The target is hypoxanthine phosphoribosyltransferase from the Terrabacteria group.

Target sequence: MNNDILKVLYSTEQIDEACKRLGKQIQKVYADKVPVVIGVLKGATFFMSDIVRQADTYMEIDFIDVSSYHGTTQSSGKVDLVTDISTDVSGRDVLIIEDIVDTGRTLKFLMDNLTKRGARSIKVCTLLDKPAGRQLEANSDFIGFEVPNEFVVGYGLDYDEKYRNLPYIGVLKPEIYTNN

Starting nanobody, numbered sequentially along the chain: EVQLVESGGGLVQAGDSLRLSCTASGRTLKHLAVAWFRQAPGKEREFVSVIILRRGGTDYADSVRGRFSISADSAKNTVYLQMNSLKPEDTAVYYCAVTPPRSSGFYQVEGAYLHWGQGTQVTVSS

Here is the predicted structure of the unmutated complex.
């Protein structure tokens, strides 16, 4: 698995430092507000777990699993819920935790969906921001790193469900997806 | 490096059909998401269609759904876009683009793609 990585972009230590920085920012913004913090499965699994333990303030934790692709004749841009949150967000302050914001489509869907459910406020924390991939205007309130236009894996990010369990973020060797 | 070559463009009349081809030199497409985008004069590049070869899934822009069909021939390492019932508004440069797939991702936006072909011109006269 490590031999498939061309280069490490963000080490385990750099990710830990980013989680601490972001956790302090979240703690300040949400002091005395008791936000509902929603991690976007599966990619944000590790980031969500690491970042919430760096914010010393009351919060409720939930997860949402959405699909941006079904491998069928689904309409362009459609997002379907695979697993919904159980928390009632009406009147609540909501913080979405994402692994990467590149196109902005998942984020737009979630913001629209949670707004319709009556969320009082919605902010976004992403580990990686890839503005070169943006189709929609979708802005993150808290950003770990800006990433170049390369295909990255690790720390929840996958190639066809693989590499999520790498403890760092790296660039996948092109031969992994271009060779027979 | 993945080098993509589009072919099959040309000048046709409204109602005609064309088939575009996308191939990769020395690299397999079978592990990739392969898409067609198009750019008309004075407009932004827009999504047309995508196929994810390992999973067999396809998707289309609403403006071409029912008229265009994307397919692959793995033996020839080629992805095709069959364009039927062509309209003058389909006039554009058509680009092939590829990216490795994630289990969940949006393939309908140009920023999702790592490698692009040079494009092939399609002109549909009324």
């Amino acid at each position: 698995m490590n031999n498939d990585i061309l280069k490490v972009l963000y080490s385990t230590e750099q990710i830990d430092e980013a989680c601490k920085r972001l956790g302090k920012q979240i703690q300040k913004v949400y002091a005395d507000k008791v936000p509902v913090v929603i991690g976007v499965l599966k990619g944000a699994t590790f980031f969500m777990s690491d970042i919430v333990r760096q914010a010393d303030t009351y919060m409720e934790i939930d997860f949402i699993d959405v699909s941006s692709y079904h491998g069928t004749t689904q309409s362009s841009g459609k997002v379907d819920l695979v697993t919904d949150i159980s928390t009632d967000v009406s009147g609540r302050d909501v913080l979405i935790i994402e692994d990467i914001v590149d196109t902005g489509r998942t984020l737009k869907f979630l913001m629209d969906n949670l707004t319709k459910r009556g969320a009082r406020s919605i902010k976004v924390c992403t580990l990686l921001d890839k503005p070169a991939g943006r189709q929609l205007e979708a802005n993150s309130d808290f950003i770990g790193f800006e990433v170049p236009n390369e295909f990255v894996v690790g720390y929840g990010l996958d190639y066809d469900e693989k590499y999520r369990n790498l403890p760092y973020i790296g660039v996948l060797k092109p031969e992994i997806y271009t060779n027979n | 490096e993945v080098q993509l070559v589009e072919s099959g463009g040309g000048l046709v009349q409204a109602g005609d059909s064309l088939r575009l081809s996308c191939t990769a030199s020395g690299r397999t497409l079978k592990h990739l998401a392969v898409a067609w985008f198009r750019q008309a004069p004075g407009k932004e590049r827009e999504f047309v269609s995508v196929i994810i070869l390992r999973r067999g899934g396809t998707d289309y822009a609403d403006s071409v759904r029912g008229r265009f069909s994307i397919s692959a021939d793995s033996a020839k390492n080629t992805v095709y876009l069959q364009m039927n019932s062509l309209k003058p508004e389909d006039t554009a440069v058509y680009y092939c683009a590829v990216t490795p797939p994630r289990s969940s991702g949006f393939y309908q936006v140009e920023g999702a793609y790592l490698h692009w072909g040079q494009g092939t011109q399609v002109t549909v006269s009324s």

All structures and changes in binding described here are computed, and none has been checked by measurement.

The first design makes Pro101→Phe in the binder's CDR3, where proline rests against target Tyr159 and shares a backbone hydrogen bond with Asp160. The substitution is predicted to be harmless, and the starting sequence remains the incumbent. The ring meets target Tyr69 and Asp160 while the backbone bond survives, suggesting an even trade in packing.

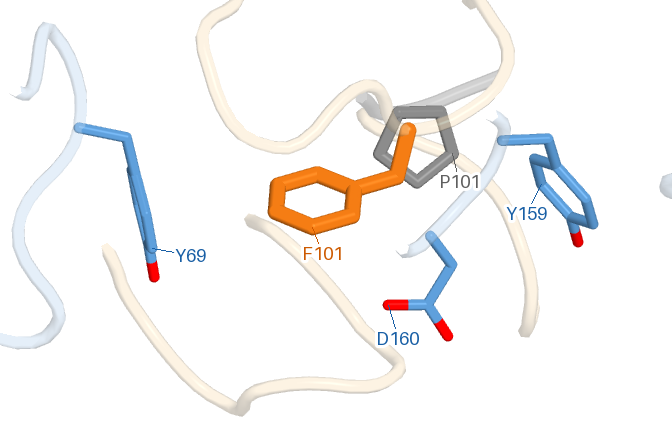
Pro101→Phe near target Tyr69, Tyr159 and Asp160, with the old side chain gray, the new one orange and target residues blue. Throughout, dashed lines are the polar contacts of just the one model drawn; the text goes by what most predictions agree on, which may be fewer bonds.

Pro100→Lys and Arg102→Phe come together in CDR3. The proline lies against target Phe151, Tyr159 and Tyr177; the arginine touches target Phe151 and Asp158 and hydrogen-bonds to the backbones of Val152 and Asp158. The pair comes out far behind in the prediction, with no reliable pose. Lysine may suit the aromatic patch poorly, and a phenyl ring cannot donate arginine's hydrogen bonds.

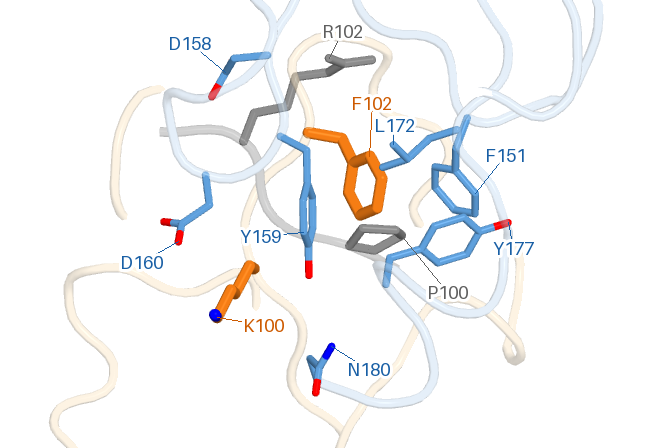
Pro100→Lys and Arg102→Phe with target Phe151, Asp158, Tyr159 and Tyr177.

The next design combines Arg55→Ser in CDR2 with Gly111→Ala in CDR3. Arg55 contacts target Tyr69 and forms a salt bridge with Asp160, while Gly111 grazes target Gly133. The combination is predicted to be harmful. Its placement is uncertain; losing the salt bridge is a plausible cause, but the alanine could also contribute.

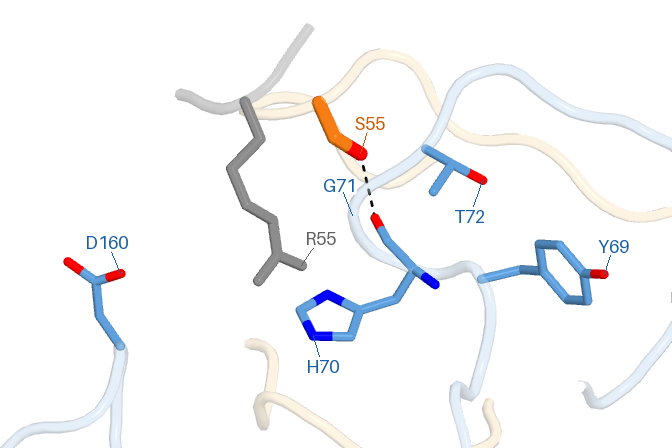
Arg55→Ser beside target Tyr69 and Asp160.

Ser104→Gly and Leu114→Gln both alter CDR3. The serine skims target Val66, Ser67 and Ser68, and the leucine sits against target Asn149, Glu150 and Phe151. In the prediction, this design falls behind the incumbent. No dependable pose emerges, though poorer packing by glutamine or a floppier loop with glycine could be responsible.

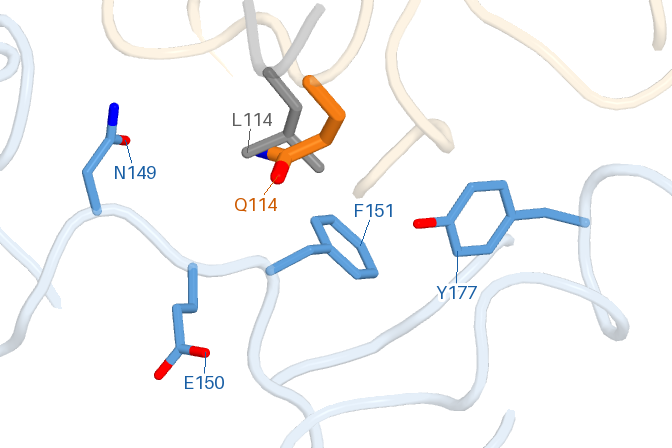
Leu114→Gln near target Asn149, Glu150 and Phe151.

Val109→Leu enlarges a CDR3 side chain that touches target Thr103, Arg105 and Gln135. It comes out level in the prediction and is not kept. Leucine reaches the same neighbours, so extra hydrophobic bulk seems to offer little on this polar surface.

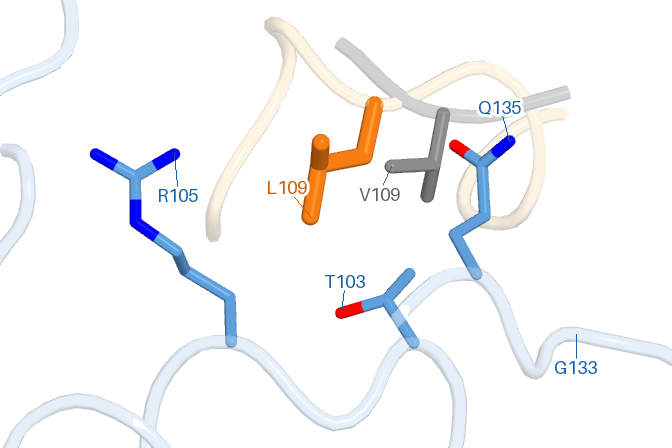
Val109→Leu with target Thr103, Arg105 and Gln135.

Ser104→Tyr replaces the serine lying loosely beside target Val66, Ser67 and Ser68. The change is predicted to be harmless, leaving the incumbent in place. Tyrosine packs against that stretch and hydrogen-bonds to target Thr106. Contacts with target Tyr69 and Arg105 disappear elsewhere, perhaps cancelling the gain.

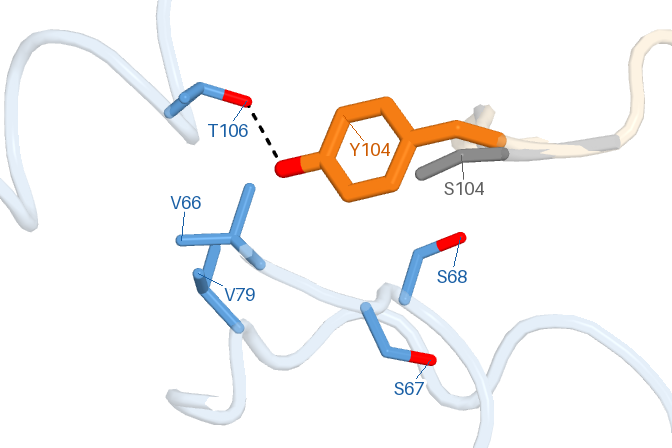
Ser104→Tyr beside target Val66, Ser67, Ser68 and Thr106.

In CDR2, Ile52→Gly removes a side chain that leans on target Tyr69. The predicted effect is neutral, and the incumbent stays. Glycine makes no lasting contact, but binder Arg54 settles against target Tyr159 and Asp160, which may compensate.

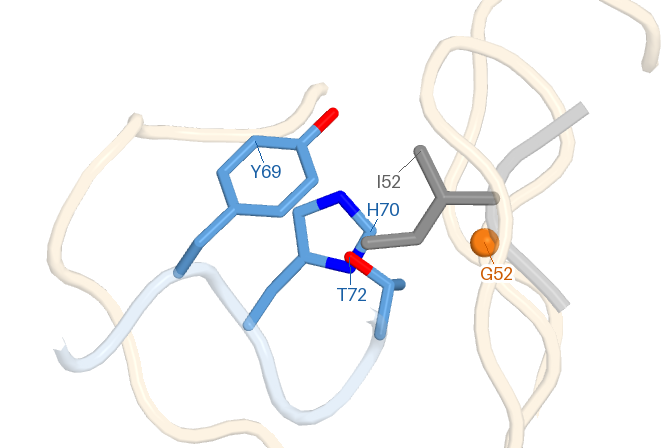
Ile52→Gly near target Tyr69, His70 and Thr72.

Arg27→Asp and Lys30→Ser change CDR1 residues that touch target Thr178 and Asn180, respectively. Together they come out behind in the prediction. The complex cannot be modelled with confidence; the shorter side chains may fail to reach the target's tail, or the loss of positive charge may matter.

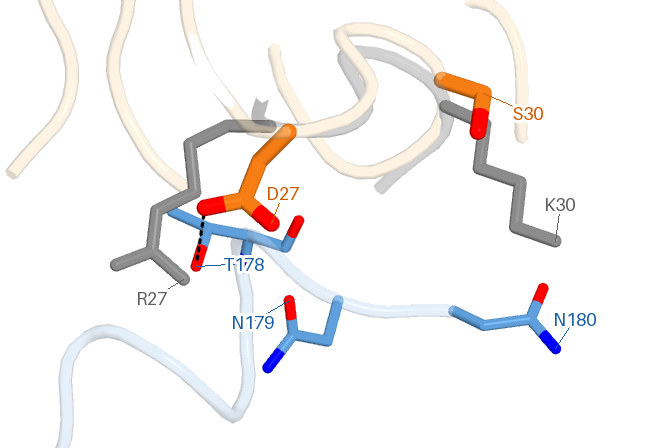
Arg27→Asp and Lys30→Ser with target Thr178, Asn179 and Asn180.

Arg102→Lys, made alone, swaps the arginine that bonds to the target backbone at Val152 and Asp158. It is predicted to be harmful, and no trustworthy pose results. Since the charge is preserved, arginine's flat guanidinium group, able to donate several hydrogen bonds in one plane, probably matters in itself.

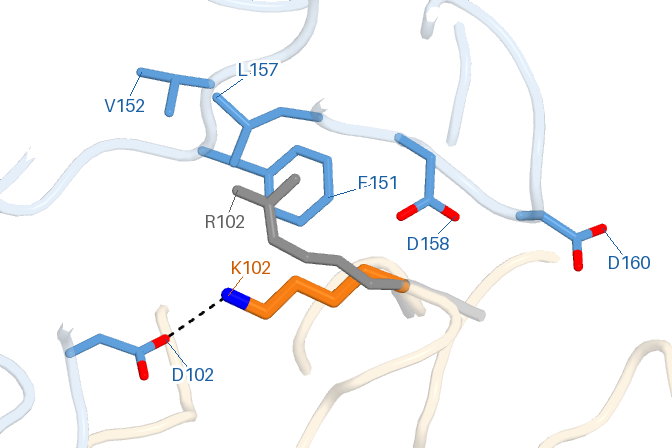
Arg102→Lys near target Phe151, Val152 and Asp158.

Another design joins Leu32→Arg in CDR1 with Arg102→Tyr and Tyr107→Thr in CDR3. Leu32 rests on target Tyr177, Arg102 holds the target backbone, and Tyr107 has no steady partner. The prediction puts it far behind, without a credible pose. Losing Arg102 is a likely cause, though the individual effects cannot be separated.

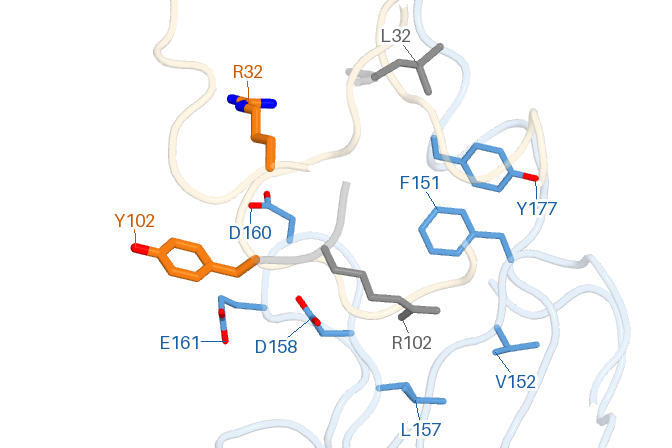
Leu32→Arg and Arg102→Tyr with target Phe151, Asp158 and Tyr177.

Ser103→Asn alters a CDR3 residue that hydrogen-bonds to target Asp158, Glu161 and Arg164. This substitution is predicted to be harmful. The new contacts are unresolved, but an amide may be too large for a network that fits a small hydroxyl.

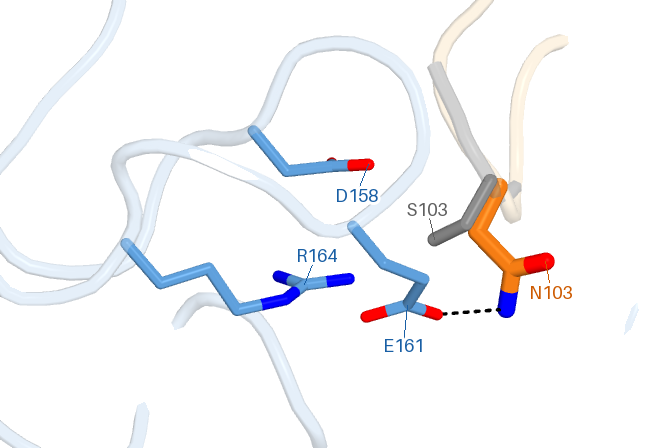
Ser103→Asn among target Asp158, Glu161 and Arg164.

Arg102→Thr shortens the side chain that reaches target Phe151, Val152 and Asp158. The design comes out far behind in the prediction and has no reliable placement. Threonine lacks both the length and the charge that lysine retains, which may explain its larger penalty.

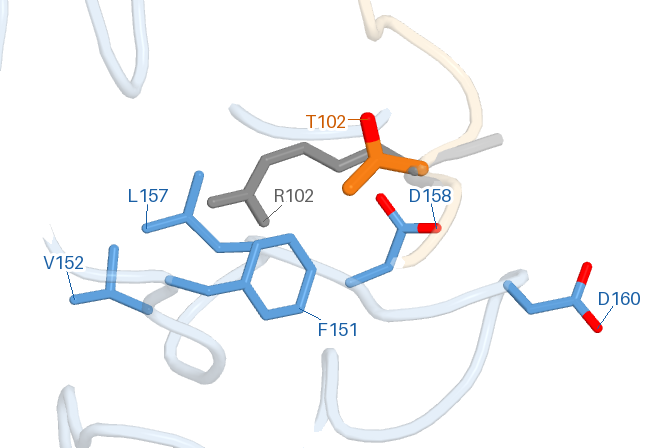
Arg102→Thr beside target Phe151, Val152 and Asp158.

Phe106→Arg, Val109→Asp and Ala112→Arg add charges to CDR3. Phe106 contacts target Ser68, Val79, Arg105 and Thr106; Val109 contacts target Thr103, Arg105 and Gln135; Ala112 has no stable partner. This design comes out ahead in the prediction and becomes the incumbent.

Binder Arg106 forms a salt bridge with target Glu98, and binder Arg112 with target Asp102. Binder Asp109 hydrogen-bonds to target Thr106, although it approaches the like charge of target Asp102. The unchanged binder Glu110 also pairs with target Arg105, while contacts with target Ser68 and Tyr69 are lost. Matching the target's acidic residues probably outweighs these costs, but no single substitution can be credited.

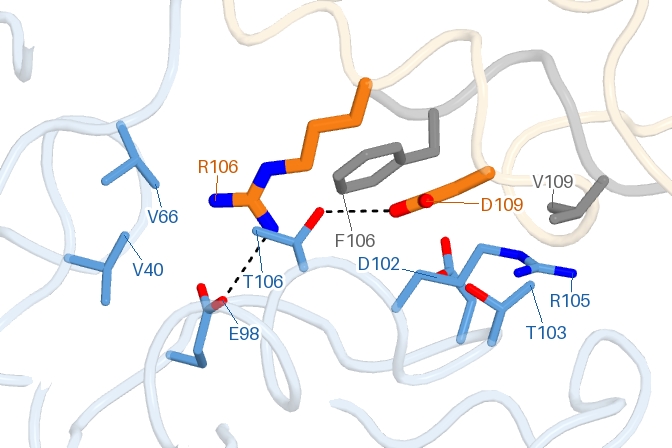
Phe106→Arg and Val109→Asp with target Glu98, Asp102, Arg105 and Thr106.

On that background come His31→Asn in CDR1 and Gly111→Asn in CDR3. His31 touches target Tyr177 and bonds to the backbone of Asn179, while the Gly111 backbone bonds to target Lys130. The pair is predicted to be helpful, and both are carried forward.

Asn31 now hydrogen-bonds to the backbone of target Tyr177, and Asn111 to that of target Val101 while keeping the Lys130 bond. The binder's framework also reaches target Gln135 and Leu136, though binder Pro101 loses its backbone bond. Amides pair well with exposed main chain, so either substitution could account for the gain.

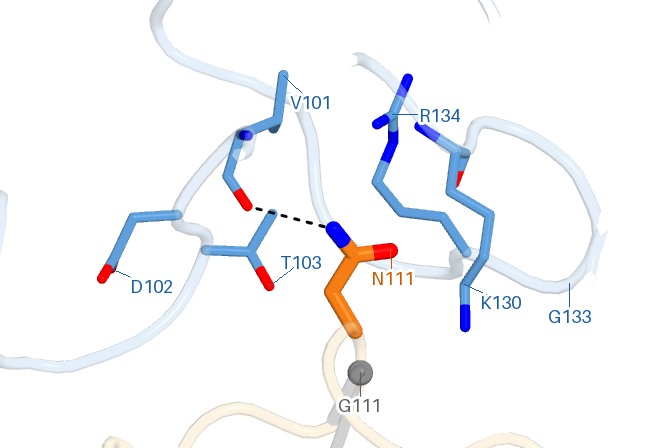
Gly111→Asn near target Val101, Lys130 and Gly133.

Leu32→Ile reshapes the CDR1 side chain resting on target Tyr177. It comes out ahead of the incumbent in the prediction and is kept. Isoleucine retains that contact, binder Lys30 gains packing and a backbone hydrogen bond with the same tyrosine, and binder Arg27 bonds to target Asn180. Branching nearer the backbone may seat the loop better along the target's tail.

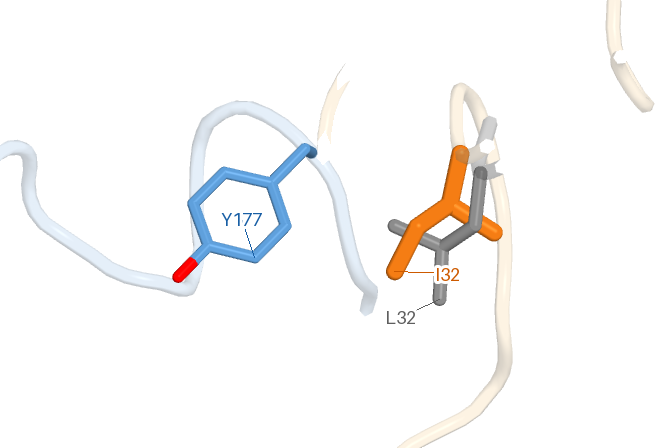
Leu32→Ile against target Tyr177.

The best design overall carries His31→Asn, Leu32→Ile, Phe106→Arg, Val109→Asp, Gly111→Asn and Ala112→Arg, and comes out far ahead of the start in the prediction, with a confidently modelled interface.

Final sequence: EVQLVESGGGLVQAGDSLRLSCTASGRTLKNIAVAWFRQAPGKEREFVSVIILRRGGTDYADSVRGRFSISADSAKNTVYLQMNSLKPEDTAVYYCAVTPPRSSGRYQDENRYLHWGQGTQVTVSS

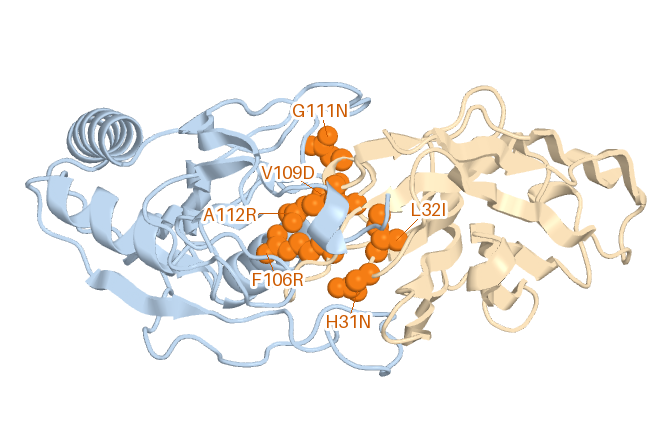
The final complex, with the target pale blue, the binder pale orange and side chains that differ from the start as orange spheres.

The predictions favor a binder anchored through CDR3, with arginine at 102 to bond to the backbone of target Val152 and Asp158, and a small serine at 103 among target Asp158, Glu161 and Arg164. As a group, arginines at binder 106 and 112, facing target Glu98 and Asp102, and aspartate at 109 are favored. So are asparagines at binder 31 and 111, taken together, and isoleucine at 32 against target Tyr177.

The clearest things to avoid are replacing binder Arg102, even with lysine, and enlarging Ser103 to asparagine. The binder's nonpolar Pro100 and Leu114 and positive Arg27, Lys30 and Arg55 also seem worth keeping, although that evidence comes only from combined substitutions. Extra bulk alone at binder 101, 104 or 109 brings no predicted gain in binding.